Target, a cytosolic protein from Psychroflexus: MGLIDKIFGKKETEESQNPSLWKKLTSTDQINVIKDLSKDKKIIIFKHSTRCGISGMVWRQFQSKVKDREDVLYFYVDILAHRDVSDALMHEFQVIHQSPQLIILDNELVVSHASHSAINAIDF

Starting binder, a nanobody: EVQLVESGGGLVQTGDSLRLSCAASGSIVSRSSMAWFRQAPGKQRELVARVTIDGKASYADFAKVRFTISRDTAKQTVYLQMSSLRPEDTAVYYCAVIHDVDLYWGQGTQVTVSS

Structure prediction before any mutation:
């Protein structure tokens, strides 16, 4: 276990920082599941565009703030690959689409949302 | 490989009761959250009920009063007891395994409620 591995591990791709913590949303059926889960846990949804450098920077910064907590579940959406999920989130929760965008659910309701650089000012 | 086989659907009348069954392969029911979804003609598939590994159930608002999800871990079977059925309950009902948030589907069983 070298020092280089530990240093470069922190600079890996956005999806490798905490891979077991973040789960992908790839189907609109999953929106029903996360709404149900929000009755017991706080739900964090990060909508991300892989073609936008600002989205990537915001995502990496946000991941450095995230901790594994028993009361929080973390999900992300690749909005280029899964436009249907992104659209369904907008319609279900009445939050106009932005990218990148953070949506926080509690008890089936949006309790906070932020877009772009404002994402990294959010406490939860 | 997950195998889910739904049964118990059919044509019934308004007010009837019906019990759906979902036979699962291996020890899936013991190790996973299980759910019932339904899809009515022309509509999006929607969650009906979910039961956790610990046996706790949760329901969509439309199902809270009339439907009960349960499981028998010895038989590796999940049930949906439906009562006071209405024409709007007409749908294909799907059993699903939930692993984290990933869904694995059965083939579905048709329930048709006539007025």
């Amino acid at each position: 276990m070298g020092l280089i591995d530990k240093i470069f591990g922190k600079k890996e791709t956005e999806e490798s920082q905490n891979p077991s913590l973040w789960k992908k949303l790839t189907s609109t059926d999953q929106i029903n599941v996360i709404k149900d889960l929000s009755k017991d846990k706080k739900i964090i949804i990060f909508k991300h565009s892989t073609r936008c450098g600002i989205s990537g920077m915001v995502w990496r910064q946000f991941q450095s703030k995230v901790k594994d907590r028993e009361d929080v579940l973390y999900f992300y959406v690749d909005i280029l690959a899964h436009r249907d999920v992104s659209d369904a989130l907008m319609h279900e929760f009445q939050v106009i689409h932005q990218s990148p965008q953070l949506i926080i659910l509690d008890n089936e309701l949006v309790v906070s949302h932020a877009s772009h650089s404002a994402i990294n000012a959010i406490d939860f | 490989e997950v195998q889910l086989v739904e049964s118990g659907g059919g044509l019934v009348q308004t007010g009837d009761s019906l019990r759906l069954s979902c036979a699962a392969s291996g020890s899936i029911v013991s190790r996973s959250s299980m759910a019932w979804f339904r899809q009515a003609p022309g509509k999006q598939r929607e969650l009906v009920a979910r039961v956790t590994i610990d046996g706790k159930a949760s329901y969509a608002d439309f199902a809270k009063v009339r439907f009960t999800i349960s499981r028998d871990t010895a038989k590796q079977t999940v049930y949906l007891q439906m009562s006071s059925l209405r024409p709007e309950d007409t749908a294909v009902y799907y059993c699903a395994v939930i692993h984290d948030v990933d869904l694995y589907w059965g083939q579905g069983t048709q329930v048709t409620v006539s007025s």

The site follows a helical stretch of the target from D29 to D40, flanked by a loop at K23 to L25 and by F75 on a strand. Residues are numbered sequentially along each chain, without an antibody numbering scheme. All structures here are predictions, and every binding outcome is computed from them rather than measured.

The binder's R45 and R50 form salt bridges with target D29 and D36, and its S58 donates or accepts a hydrogen bond at D36. Framework residue L47 rests against target N32 and D36, and W105 against D29. The CDR3 loop reaches target K23, D29, Q30, V33 and F75. This design is the first baseline, the best design so far against which a step is judged.

## Step 1: I98W and V101D

With I98W and V101D in CDR3, the binder is predicted to bind far worse. In the baseline, I98 lies against target V33 and V101 against target F75. The variant has no reliable pose, so its contacts are unknown. Tryptophan may crowd V33, and aspartate would put a charge beside an aromatic ring.

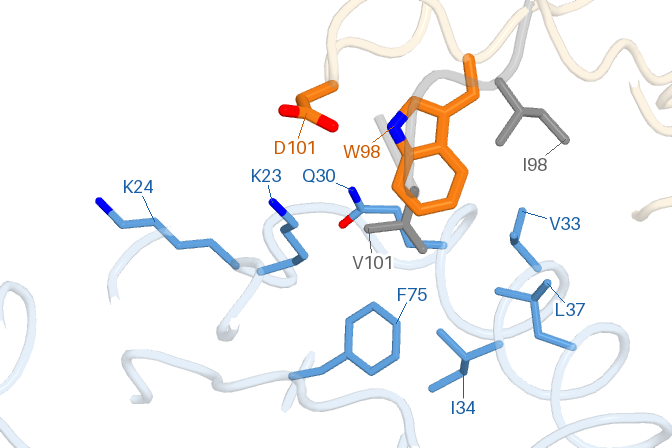
I98W and V101D on the baseline pose near target Q30, V33 and F75, with old side chains gray, new ones orange and target residues blue. The close-ups each come from a single predicted structure, whose polar contacts are dashed; the text counts only contacts that most of the models share.

## Step 2: Y59T and L103Y

Y59T in CDR2 and L103Y in CDR3 give a design predicted to bind far worse. Binder Y59 only grazes target K39, whereas L103 nestles against D29, Q30 and V33. No dependable complex emerges, and the larger, rigid ring at 103 is a plausible cause.

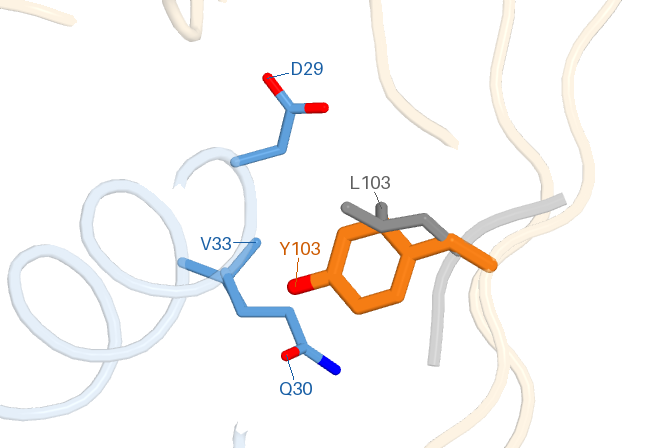
L103Y on the baseline pose, beside target D29, Q30 and V33.

## Step 3: R50N and I98M

After R50N and I98M, predicted binding is far worse, with no clear placement on the target. Short, neutral asparagine cannot reproduce the salt bridge from binder R50 to target D36. Methionine remains hydrophobic but offers target V33 a more flexible partner. Either change could be responsible.

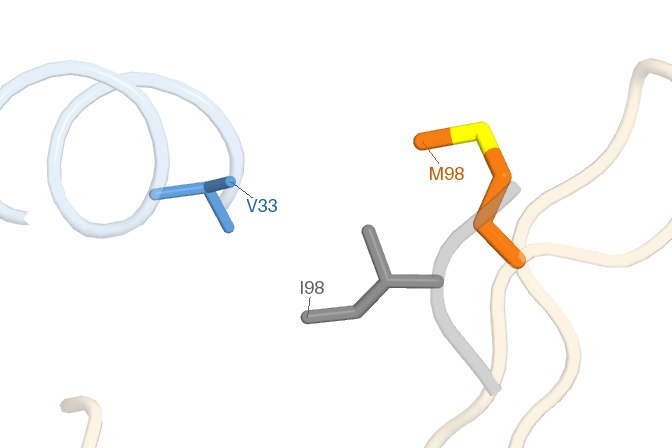
I98M on the baseline pose, next to target V33.

## Step 4: V101W and L103I

The pair V101W and L103I is predicted to bind better and becomes the baseline. Where valine leans on target F75, tryptophan also reaches K23, L37 and L73, while keeping the backbone hydrogen bond to Q30. Binder I103 holds target D29 and Q30 but leaves V33.

The pose shifts: binder D100 stops packing against target K23, and binder D61 approaches the like charge of target E108. Broader nonpolar contact at 101 may outweigh these costs, though neither replacement is tested alone.

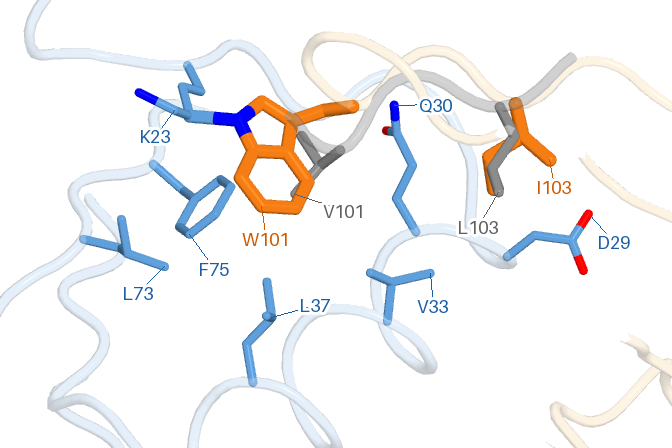
V101W and L103I with target K23, D29, Q30, V33, L37, L73 and F75.

## Step 5: S58T and I98E

A design carrying S58T and I98E is expected to bind far worse, and its pose is uncertain. Threonine retains the hydroxyl that binder S58 uses to bond to target D36. Glutamate is the more drastic change, bringing a negative charge to nonpolar V33 on an already acidic helix.

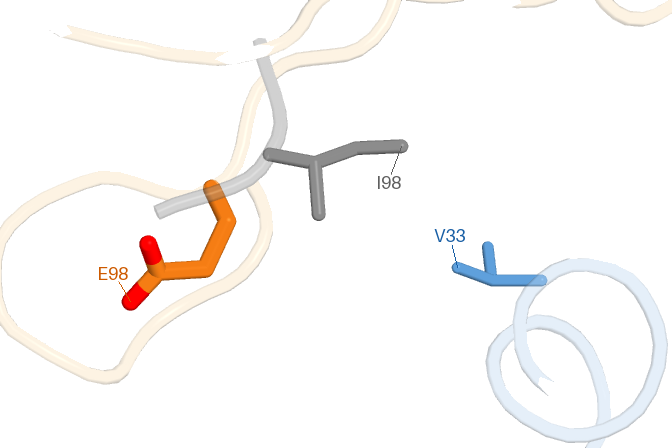
I98E on the baseline pose, facing target V33.

## Step 6: R50Q and S58Y

Combining R50Q with S58Y makes predicted binding far worse. Both original side chains engage target D36. Glutamine removes the positive charge, and tyrosine moves the hydroxyl much farther from the backbone. Both interactions may fail, although no trustworthy pose is available to show it.

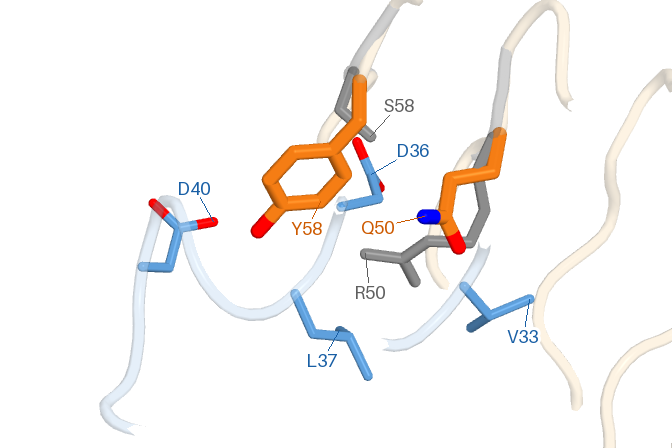
S58Y and R50Q on the baseline pose, near target V33, D36, L37 and D40.

## Step 7: R50H and I103R

R50H with I103R is predicted to bind far worse, again without a settled pose. Histidine is shorter than arginine and mostly neutral, a poor substitute opposite target D36. Arginine at 103 could in principle pair with target D29, but it sacrifices isoleucine's compact fit against D29 and Q30.

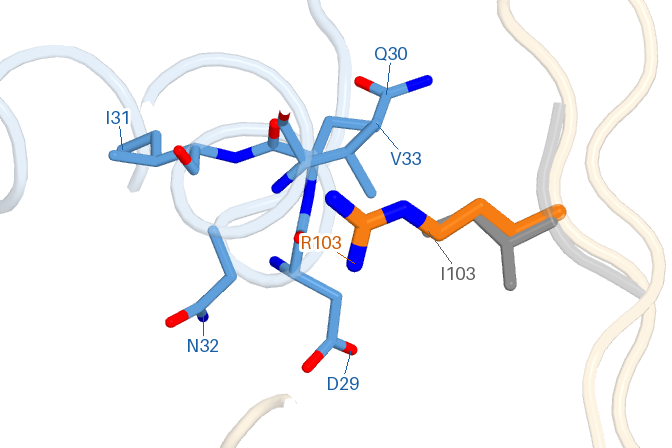
I103R on the baseline pose, along target D29 to V33.

## Step 8: Y59K and I103K

The lysine replacements Y59K and I103K leave the design predicted to bind far worse. In the baseline, the backbone of binder Y59 bonds to target K39, and I103 sits against D29 and Q30. No convincing complex forms. Lysine at 59 might be repelled by K39, while lysine at 103 may pack poorly.

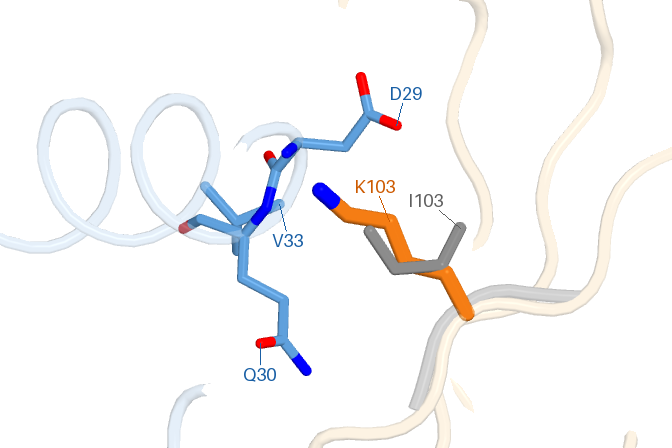
I103K on the baseline pose, beside target D29, Q30 and V33.

## Step 9: D102H and I103T

With the neighboring replacements D102H and I103T, computed binding is far worse and the pose is unresolved. Binder D102 hardly meets target Q30, so little direct contact is at stake there. Threonine is branched like isoleucine but smaller and polar, which may weaken packing on target D29 and Q30.

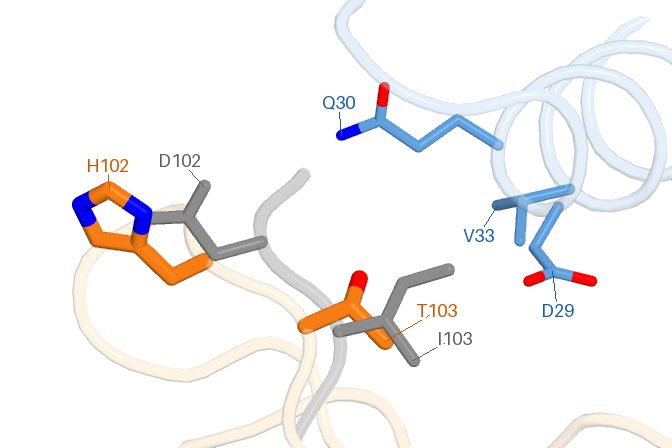
I103T and D102H on the baseline pose, near target D29, Q30 and V33.

## Step 10: I98V and I103Y

I98V and I103Y together are predicted to bind far worse. Valine shortens the side chain that meets target V33, and tyrosine adds bulk against D29 and Q30. As in step 2, a ring at 103 accompanies the loss of a reliable pose, but its effect is not isolated.

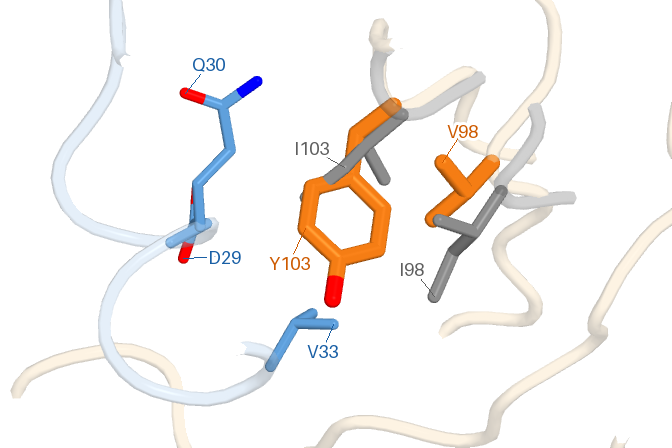
I103Y and I98V on the baseline pose, with target D29, Q30 and V33.

## Step 11: Y59F and I98S

For Y59F with I98S, the prediction is far worse binding and no well-defined complex. Phenylalanine should still allow the backbone bond from position 59 to target K39. Serine strips away most of the nonpolar surface facing target V33, making it the likelier cause.

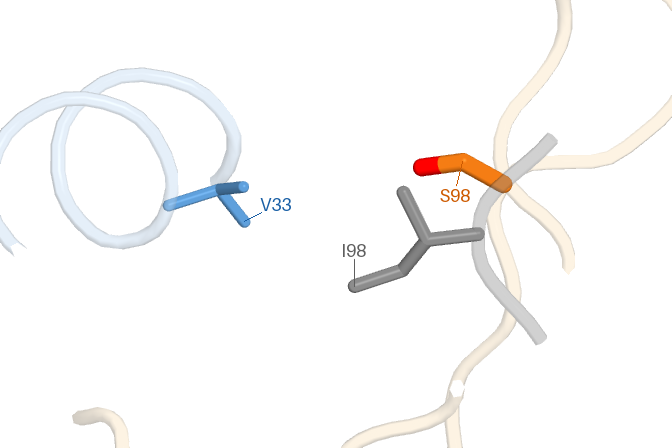
I98S on the baseline pose, opposite target V33.

## Step 12: I53V and W101L

With I53V in CDR2 and W101L in CDR3, the design is predicted to bind better, and both replacements carry forward. Position 53 has no lasting target contact before or after. As the pose shifts, binder L101 gives up tryptophan's contacts with target K23, L37 and L73 and settles against L25, Q30, V33 and I34. It keeps F75 and the backbone bond to Q30. Leucine may fit this largely hydrophobic patch more closely than a broad ring does.

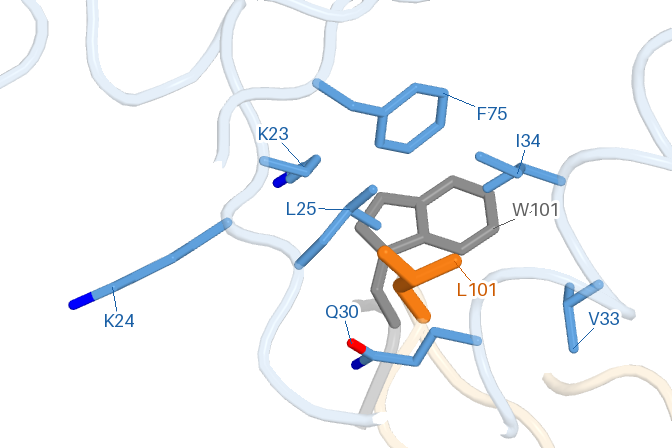
W101L among target L25, Q30, V33, I34 and F75.

## Step 13: I98V and I103K

Pairing I98V with I103K yields a binder expected to bind far worse, with no credible pose. The replacements trim the contact with target V33 and put a flexible, charged chain against D29 and Q30. Each has appeared in an earlier unfavorable pair, so their effects remain entangled.

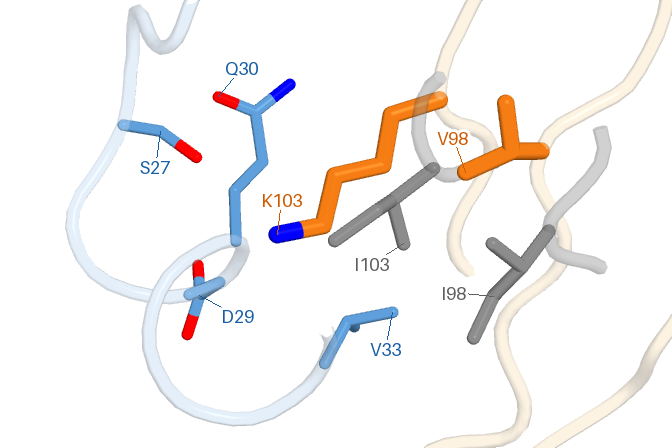
I103K and I98V on the baseline pose, near target S27, D29, Q30 and V33.

## Step 14: Y59F and L101I

The binder with Y59F and L101I is predicted to bind better and takes over as the baseline. F59 preserves the backbone bond to target K39, and its acceptance here points to I98S as the trouble in step 11. Binder I101 loses target L25 but retains Q30, V33, I34, F75 and the backbone bond. The contacts alone do not explain the gain.

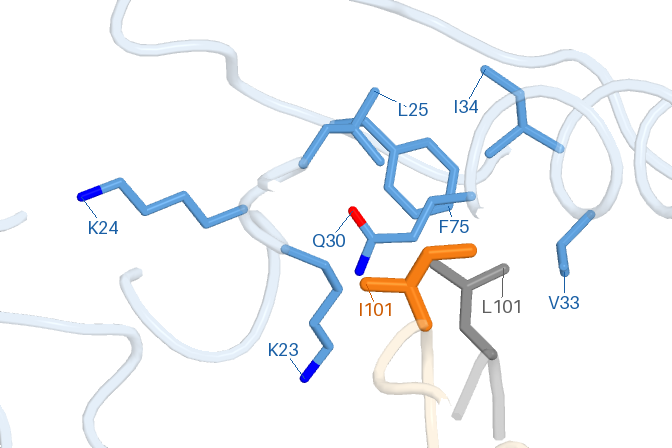
L101I with target L25, Q30, V33, I34 and F75.

## Step 15: S58R and I103L

S58R and I103L produce a design predicted to bind worse. Binder R58 gains a salt bridge with target D40 and rests on D36, but serine's hydrogen bond to D36 is gone. Leucine at 103 meets the same target residues as isoleucine, D29 and Q30. The exposed salt bridge may not repay the lost bond, though leucine's shape could also matter.

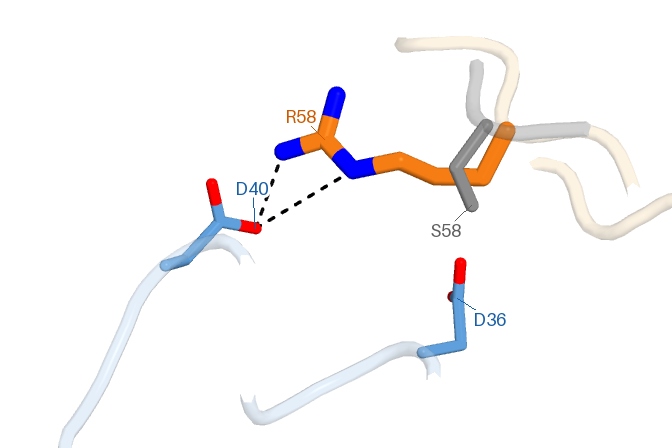
S58R beside target D36 and D40.

## Step 16: K56R and I101A

With K56R and I101A, predicted binding is far worse. Arginine maintains the salt bridge from binder position 56 to target D40. A101 keeps the backbone bond to Q30 and still touches F75, but no longer packs against Q30, V33 or I34. Elsewhere, binder I103 picks up target V33, and F59 loses its bond to K39. The underfilled hydrophobic patch is the most likely explanation.

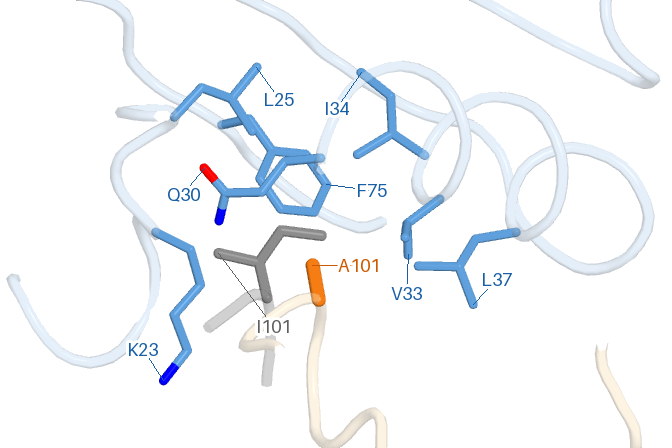
I101A amid target L25, Q30, V33, I34, L37 and F75.

## What the target asks of a binder

The best design comes from step 14. It differs from the start by I53V, Y59F, V101I and L103I, and is predicted to bind far better, with a confidently modelled interface.

Final sequence: EVQLVESGGGLVQTGDSLRLSCAASGSIVSRSSMAWFRQAPGKQRELVARVTVDGKASFADFAKVRFTISRDTAKQTVYLQMSSLRPEDTAVYYCAVIHDIDIYWGQGTQVTVSS

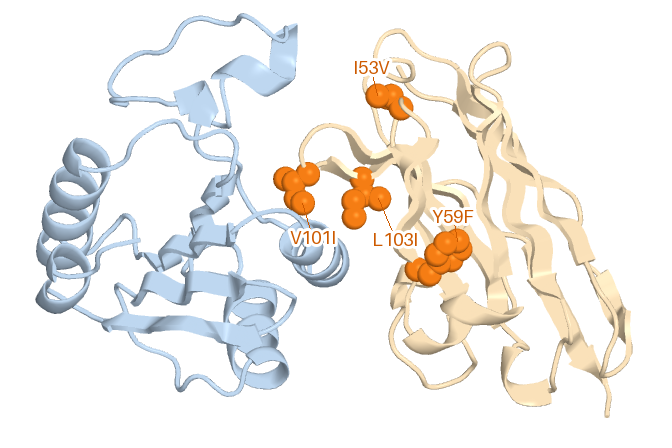
The whole final complex, with the target pale blue, the binder pale orange and side chains that differ from the start as orange spheres.

The predictions favor a substantial hydrophobic side chain at binder position 101, covering target V33, I34 and F75 while its backbone bonds to Q30. Isoleucine appears in the best design, and leucine and tryptophan also accompany gains. Beside it, they favor isoleucine at 98 against V33, and isoleucine or leucine at 103 against D29 and Q30. Because replacements always come in pairs, these preferences are inferences.

Around that core, the favored design matches the target's charges: binder R45 with D29, R50 with D36, K56 with D40 and D100 with K23. A small hydroxyl at 58 bonds to D36, and an aromatic residue at 59 bonds through its backbone to K39. Binder L47 and W105 add packing along the helix.

The predictions argue against replacing R50 or I98, putting alanine or aspartate at 101, and placing charged, polar or aromatic side chains at 103. They also suggest keeping serine at 58, even when a longer side chain offers a new salt bridge.